Client: The target is the arginine repressor from Bdellovibrionales: MAEQANSKSNVQDRLSVLRQLIRSSESSTQDELCKELRTKKFDVTQSTVSRDLRRIGAVKMTNAEGEVMYRLPEDHQPLPPHLSHDLGGLITSMQANESMIVLHTTPGSASLVARHIDSLRSTIGILGTIAGDDTIFVVPASVRNITAAIQKIKEEF

The starting minibinder is: SDEDDEEIDAELAEVEAEFGALFPQEFRQLRNDVQIMRAIGISAEEIKEYIAWWRERLQYRRANQ

Predicted starting complex, target first:
Amino acid sequence: MAEQANSKSNVQDRLSVLRQLIRSSESSTQDELCKELRTKKFDVTQSTVSRDLRRIGAVKMTNAEGEVMYRLPEDHQPLPPHLSHDLGGLITSMQANESMIVLHTTPGSASLVARHIDSLRSTIGILGTIAGDDTIFVVPASVRNITAAIQKIKEEF
Amino acid sequence: SDEDDEEIDAELAEVEAEFGALFPQEFRQLRNDVQIMRAIGISAEEIKEYIAWWRERLQYRRANQ
Repeated sequence: MAEQANSKSNVQDRLSVLRQLIRSSESSTQDELCKELRTKKFDVTQSTVSRDLRRIGAVKMTNAEGEVMYRLPEDHQPLPPHLSHDLGGLITSMQANESMIVLHTTPGSASLVARHIDSLRSTIGILGTIAGDDTIFVVPASVRNITAAIQKIKEEF
Repeated sequence: SDEDDEEIDAELAEVEAEFGALFPQEFRQLRNDVQIMRAIGISAEEIKEYIAWWRERLQYRRANQ
């Protein structure tokens, strides 16, 4: 009874843990993933892990040392590096109505600023941005939280 | 400094050689971003880190084609 449920859950549980391991790690080589799965009491080989990675759609990447590493498609957007100068100097205004936040920037800067805002989408609580040459529209995930989203953008910039 | 500018230009040229034909709009955006960052005084070290971050994004996008 517990063995039957564990057997069926073991495959789904293994894939779920594998996704979590990739999401939580900055560096996710196949060897590291295999070790971590064994730590979690899954009896896996390198070939099992290789098949699992294909099954969940993990993407191969190569780090600076030439090692093959894996990322999930939805988790491929690492945060941009922190800049010593605040990009906030490019923002000339920030305003909101009931539904949207509108930023204006110096000419040509909107996409750079919007890119940094987009990299923090879940942290700020927004659905996304659209940038022109000097204007950014930011869509909050909930209009109830637009004030909190504005505050988080101000803290970043 | 002139040496920092040469290093940044060399890194941009490397990204262009690797990805410019595959992702011409994306490379153009990177070049514009770097130009803005130079103009507002962001350090060469930080600009090089930004270029490396952009390179990783392009590697990912190529791998998903």

Consultant: Every structure and outcome here is a computed prediction, with nothing measured in a lab.

Client: What does Asp33Gln + Arg57Ser do to the binder?

Consultant: Computed binding goes down. Asp33, on helix 2, lies against target Leu112 and forms a salt bridge with target Arg115, while Arg57, on helix 3, sits near that same positive charge. Losing the bridge may outweigh any relief from repulsion, but the mutant has no reliable pose to inspect.

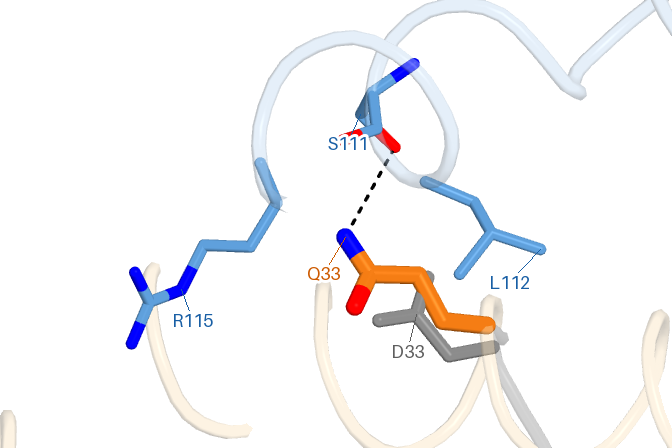
Asp33Gln, with the old side chain gray, the new one orange, and target Ser111, Leu112 and Arg115 blue. In every panel, a dashed line is a polar contact in that particular model; only those that persist from model to model count as bonds in the text.

Client: And Asp33Ile + Ser43Asp?

Consultant: That comes out far behind in the prediction. Isoleucine cannot pair with target Arg115, and the binder's loop residue Ser43 has no steady contact to lose. I suspect position 33, though the edits come together and the new placement is uncertain.

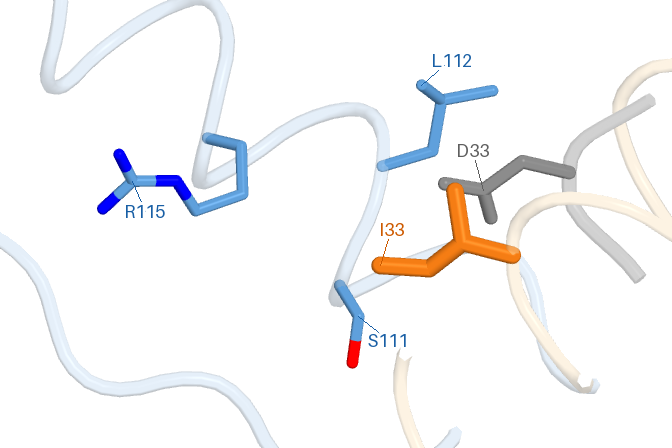
Asp33Ile beside target Ser111, Leu112 and Arg115.

Client: How about Ile42Tyr + Glu46Asn?

Consultant: It is predicted to impair binding. In the loop, Ile42 touches target Leu83; tyrosine adds a hydrogen bond to that residue's backbone and reaches target Asp86 and Leu87. On helix 3, Glu46 only grazes the target, whereas asparagine hydrogen-bonds to its His82. These added contacts don't explain the decline.

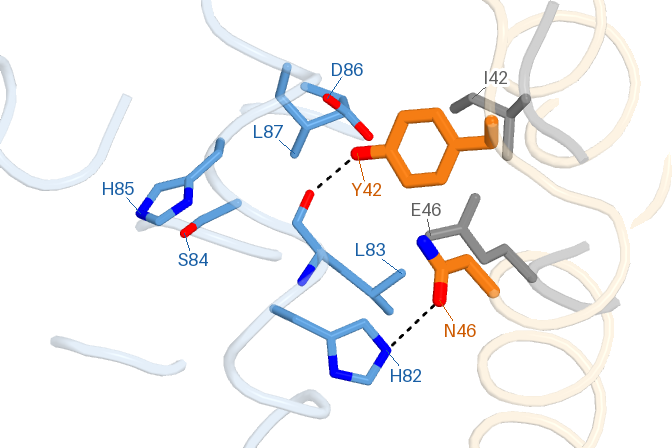
Ile42Tyr + Glu46Asn with the target stretch from His82 to Leu87.

Client: What happens with Gln29Asn + Asp33Asn?

Consultant: Computed binding drops sharply, and the binder cannot be placed with confidence. On helix 2, Gln29 hydrogen-bonds to target Ser111, which the shorter asparagine may not reach. Asn33 keeps aspartate's shape but lacks the charge that suits target Arg115. Either change could be responsible.

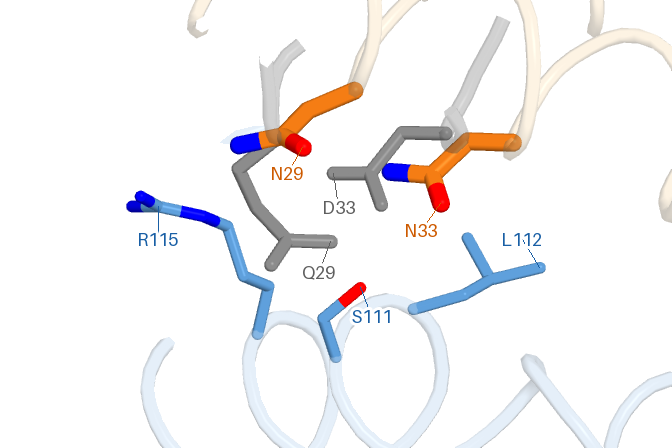
Gln29Asn + Asp33Asn near target Ser111, Leu112 and Arg115.

Client: And Glu46Lys + Arg57Glu?

Consultant: This mutant comes out ahead in the prediction and becomes the best design so far. Unlike the loosely engaged Glu46, Lys46 rests on target Leu83 and forms a salt bridge with target Asp86. Glu57 removes a positive charge near target Arg115 and hydrogen-bonds to target His76. Binder Glu56 also gains a salt bridge with target Arg71. Both reversals plausibly improve the charge match, but neither is tested alone.

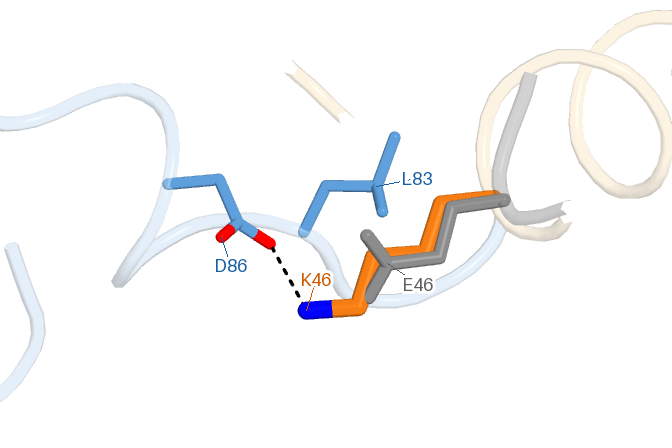
Glu46Lys with target Leu83 and Asp86, the old binder laid onto the new pose.

Client: From there, what about Ile42Val + Trp53Tyr?

Consultant: Computed binding goes up, so both edits carry forward. Val42 only brushes target Asp86, which Ile42 lies against. On helix 3, Tyr53 gives up tryptophan's hydrogen bonds to the target backbone at Gln77 and Leu79, but still covers target Pro78 through Pro81 and adds contact with Arg115. The smaller ring may fit this proline-rich stretch better, though valine could contribute too.

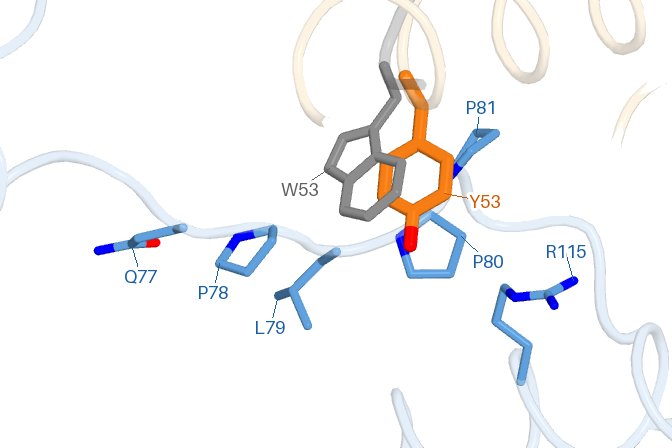
Trp53Tyr with target Gln77 through Pro81, and Arg115.

Client: What does Tyr53Trp + Tyr60Arg give?

Consultant: It is less likely to bind, by the model. Trp53 contacts target Gln77 and Leu79 but misses the prolines that tyrosine covers. Farther along helix 3, Arg60 keeps Tyr60's contact with target Val59 and loses the one with His76. That fits a preference for tyrosine at 53 without isolating it.

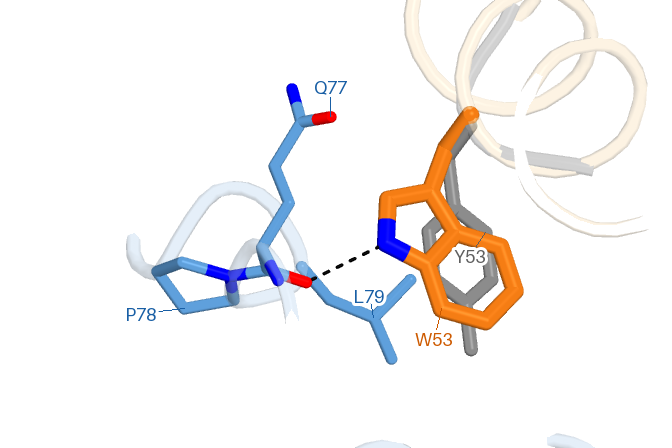
Tyr53Trp with target Gln77, Pro78 and Leu79, the old binder laid onto the new pose.

Client: And Tyr50Ile + Gln59Pro, both on helix 3?

Consultant: The pair is computed to be strongly unfavorable. Tyr50 nestles among target Pro81, Leu83, Leu112 and His116 and hydrogen-bonds to Arg115; isoleucine retains only Leu83. Pro59 loses glutamine's contact with target Met61 and its hydrogen bond to the backbone of target Thr62. Proline may also distort the helix.

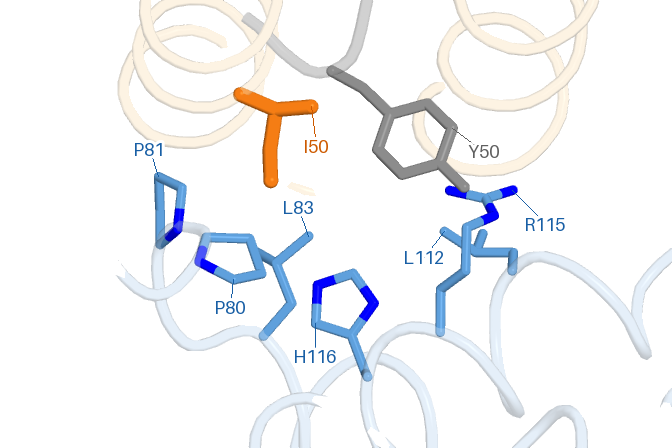
Tyr50Ile among target Pro80, Pro81, Leu83, Leu112, Arg115 and His116.

Client: How does Lys46Glu + Glu56Leu fare?

Consultant: It falls far behind the best design so far in the prediction. Glu46 hydrogen-bonds to target Ser84 in place of lysine's pairing with target Asp86. On helix 3, Leu56 touches target Met61 but cannot keep glutamate's salt bridge with target Arg71. The new contacts seem poor substitutes for those charge pairs.

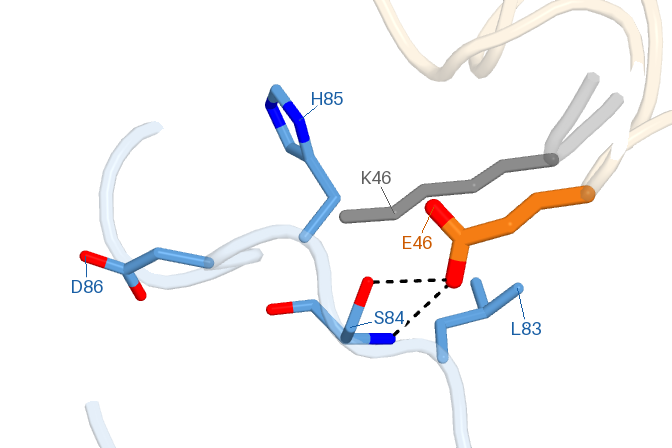
Lys46Glu beside target Leu83, Ser84, His85 and Asp86.

Client: What about Lys46Ile + Tyr60Asp?

Consultant: Computed binding goes down steeply, with no dependable pose. Isoleucine cannot offer target Asp86 a positive charge, and aspartate lacks the ring that Tyr60 lays against target Val59 and His76. Both losses may matter.

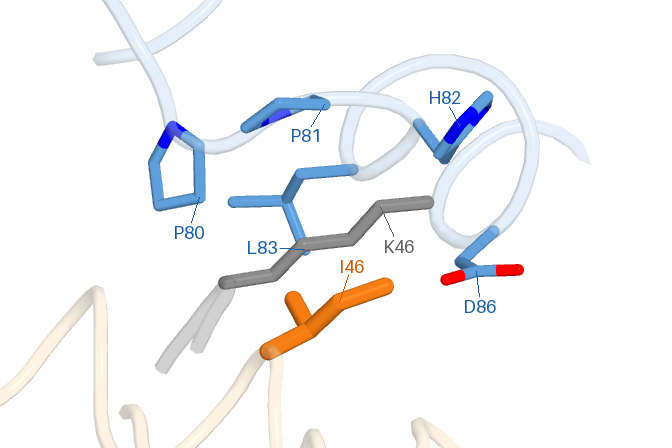
Lys46Ile with target Pro80 through Leu83, and Asp86.

Client: And Ile40Asp + Glu49Val?

Consultant: By the model, this mutant is much less likely to bind. Ile40, on helix 2, meets target Leu87 and Leu90, while Glu49, on helix 3, leans on target Pro81. Putting a charge against leucines is probably costly, but the new placement is too uncertain to confirm that.

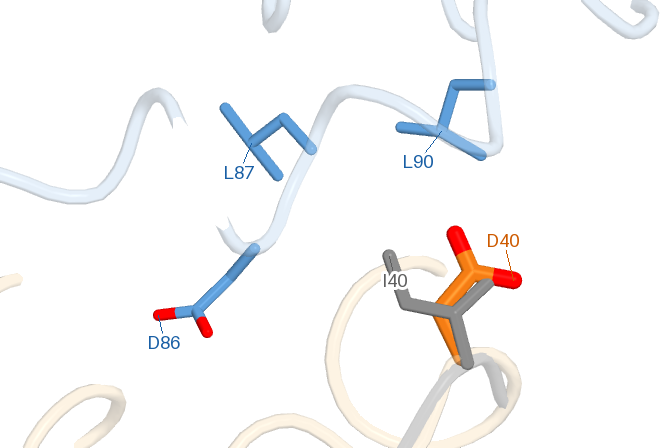
Ile40Asp with target Asp86, Leu87 and Leu90, the mutant laid onto the earlier design's pose.

Client: What does Tyr50Phe do alone?

Consultant: It is predicted to impair binding severely. Phenylalanine still touches target Pro81, Leu83 and Leu112, but the hydrogen bond to Arg115 and the contact with His116 disappear. Only a hydroxyl is removed, which suggests that this site needs tyrosine's polar tip as well as a ring.

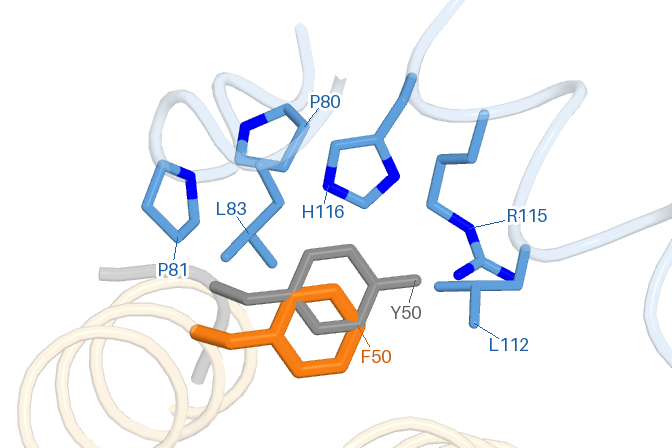
Tyr50Phe among target Pro80, Pro81, Leu83, Leu112, Arg115 and His116.

Client: And Ala63Ile, near the end of helix 3?

Consultant: It is computed to be favorable and joins the best design so far. Ala63 touches target Val59, yet isoleucine has no steady partner, so direct contact doesn't explain the gain. The effect may be indirect: binder Glu56 trades its salt bridge with target Arg71 for contact with Pro78, binder Glu57 moves its hydrogen bond from target His76 to Gln77, and binder Tyr60 also picks up Gln77.

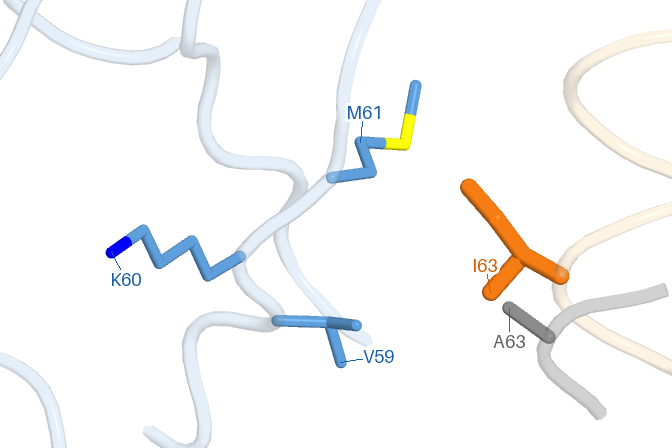
Ala63Ile near target Val59, Lys60 and Met61.

Client: What happens with Glu56Lys?

Consultant: Computed binding goes down by a large margin. Glu56 rests on target Pro78, whereas lysine hardly reaches target Gln77. The binder shifts, its Glu49 and Tyr50 leaving target Pro81 and its Tyr53 leaving target Pro80. A positive charge may be unwelcome in the region of target Arg71.

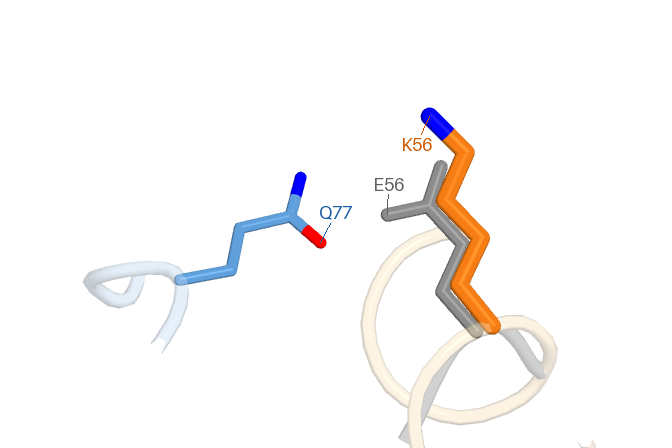
Glu56Lys with target Gln77, the old binder laid onto the new pose.

Client: How about Tyr50Phe + Trp54Asp?

Consultant: That comes out behind in the prediction. On helix 3, Trp54 lies against target Arg115, and aspartate replaces that contact with a salt bridge. However, the pose shifts, binder Asp33 loses its own bridge to that arginine, and Phe50 cannot hydrogen-bond to it. The new charge pair appears to displace an existing one.

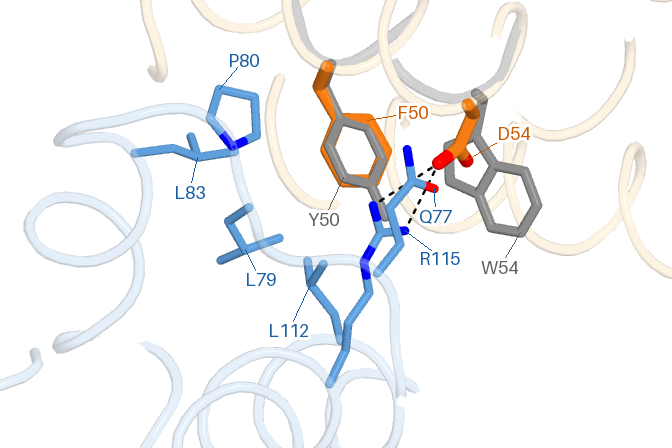
Tyr50Phe + Trp54Asp with target Gln77, Leu79, Pro80, Leu83, Leu112 and Arg115, the old binder laid onto the new pose.

Client: And Tyr60Thr?

Consultant: The edit is computed to be unfavorable. Tyrosine lies along target His76 and Gln77, while threonine hydrogen-bonds to the backbone of target Ala64. The binder moves, breaking the bond between its Gln29 and target Ser111. The ring may therefore help hold the whole binder in position.

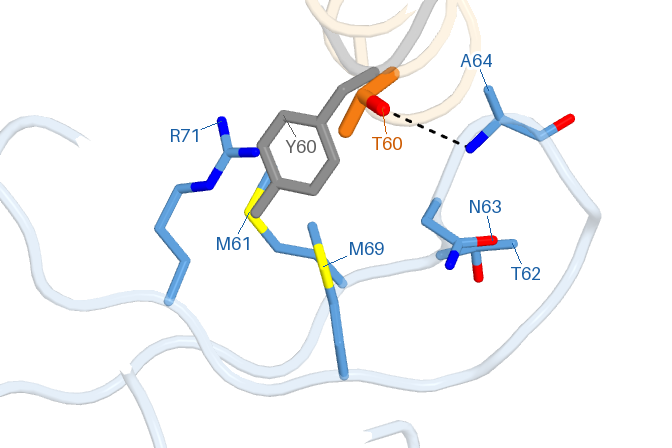
Tyr60Thr with target Met61 through Ala64, Met69 and Arg71, the old binder laid onto the new pose.

Client: What does Glu49Met + Gln59Leu do?

Consultant: Predicted binding is essentially unchanged, and the edits are not kept. Met49 touches target Pro81 as glutamate does, suggesting that this contact needs no charge. Leu59 reaches target Gly57 and Pro73, where Gln59 has no steady partner, without evident benefit.

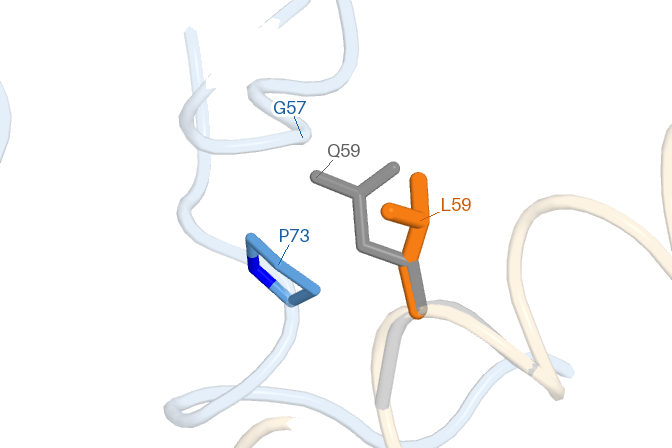
Gln59Leu with target Gly57 and Pro73, the old binder laid onto the new pose.

Client: Which design is best overall?

Consultant: The one carrying Ile42Val + Glu46Lys + Trp53Tyr + Arg57Glu + Ala63Ile. It comes out far ahead of the start in the prediction, with a confidently modelled interface: SDEDDEEIDAELAEVEAEFGALFPQEFRQLRNDVQIMRAIGVSAEKIKEYIAYWREELQYRRINQ

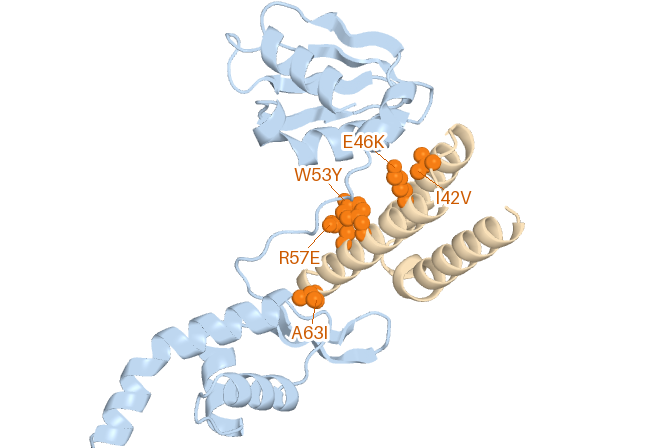
The final complex, with the target pale blue, the binder pale orange and side chains that differ from the start as orange spheres.

Client: So what does this target want from a binder?

Consultant: The predictions favor surrounding target Arg115 with the binder's acidic Asp33 and aromatic Tyr50, Tyr53 and Trp54. The case for Tyr50's hydroxyl is especially clear, since a single edit isolates it. Tyr53 also covers the target's proline-rich loop. On helix 2, nonpolar Ile36 and Ile40 meet target Leu90, and polar Gln29 bonds to target Ser111.

On helix 3, they favor a positive Lys46 facing target Asp86, glutamates at 56 and 57, and a ring at 60 beside target His76 and Gln77, though the evidence for 46 and 57 comes from paired edits. Isoleucine at 63 is favored for reasons the contacts leave unclear.

They argue against removing the charge at 33, putting an acid among the target's leucines, trimming Tyr50 or Tyr60, placing lysine at 56, and adding contacts that pull the binder off target Pro81.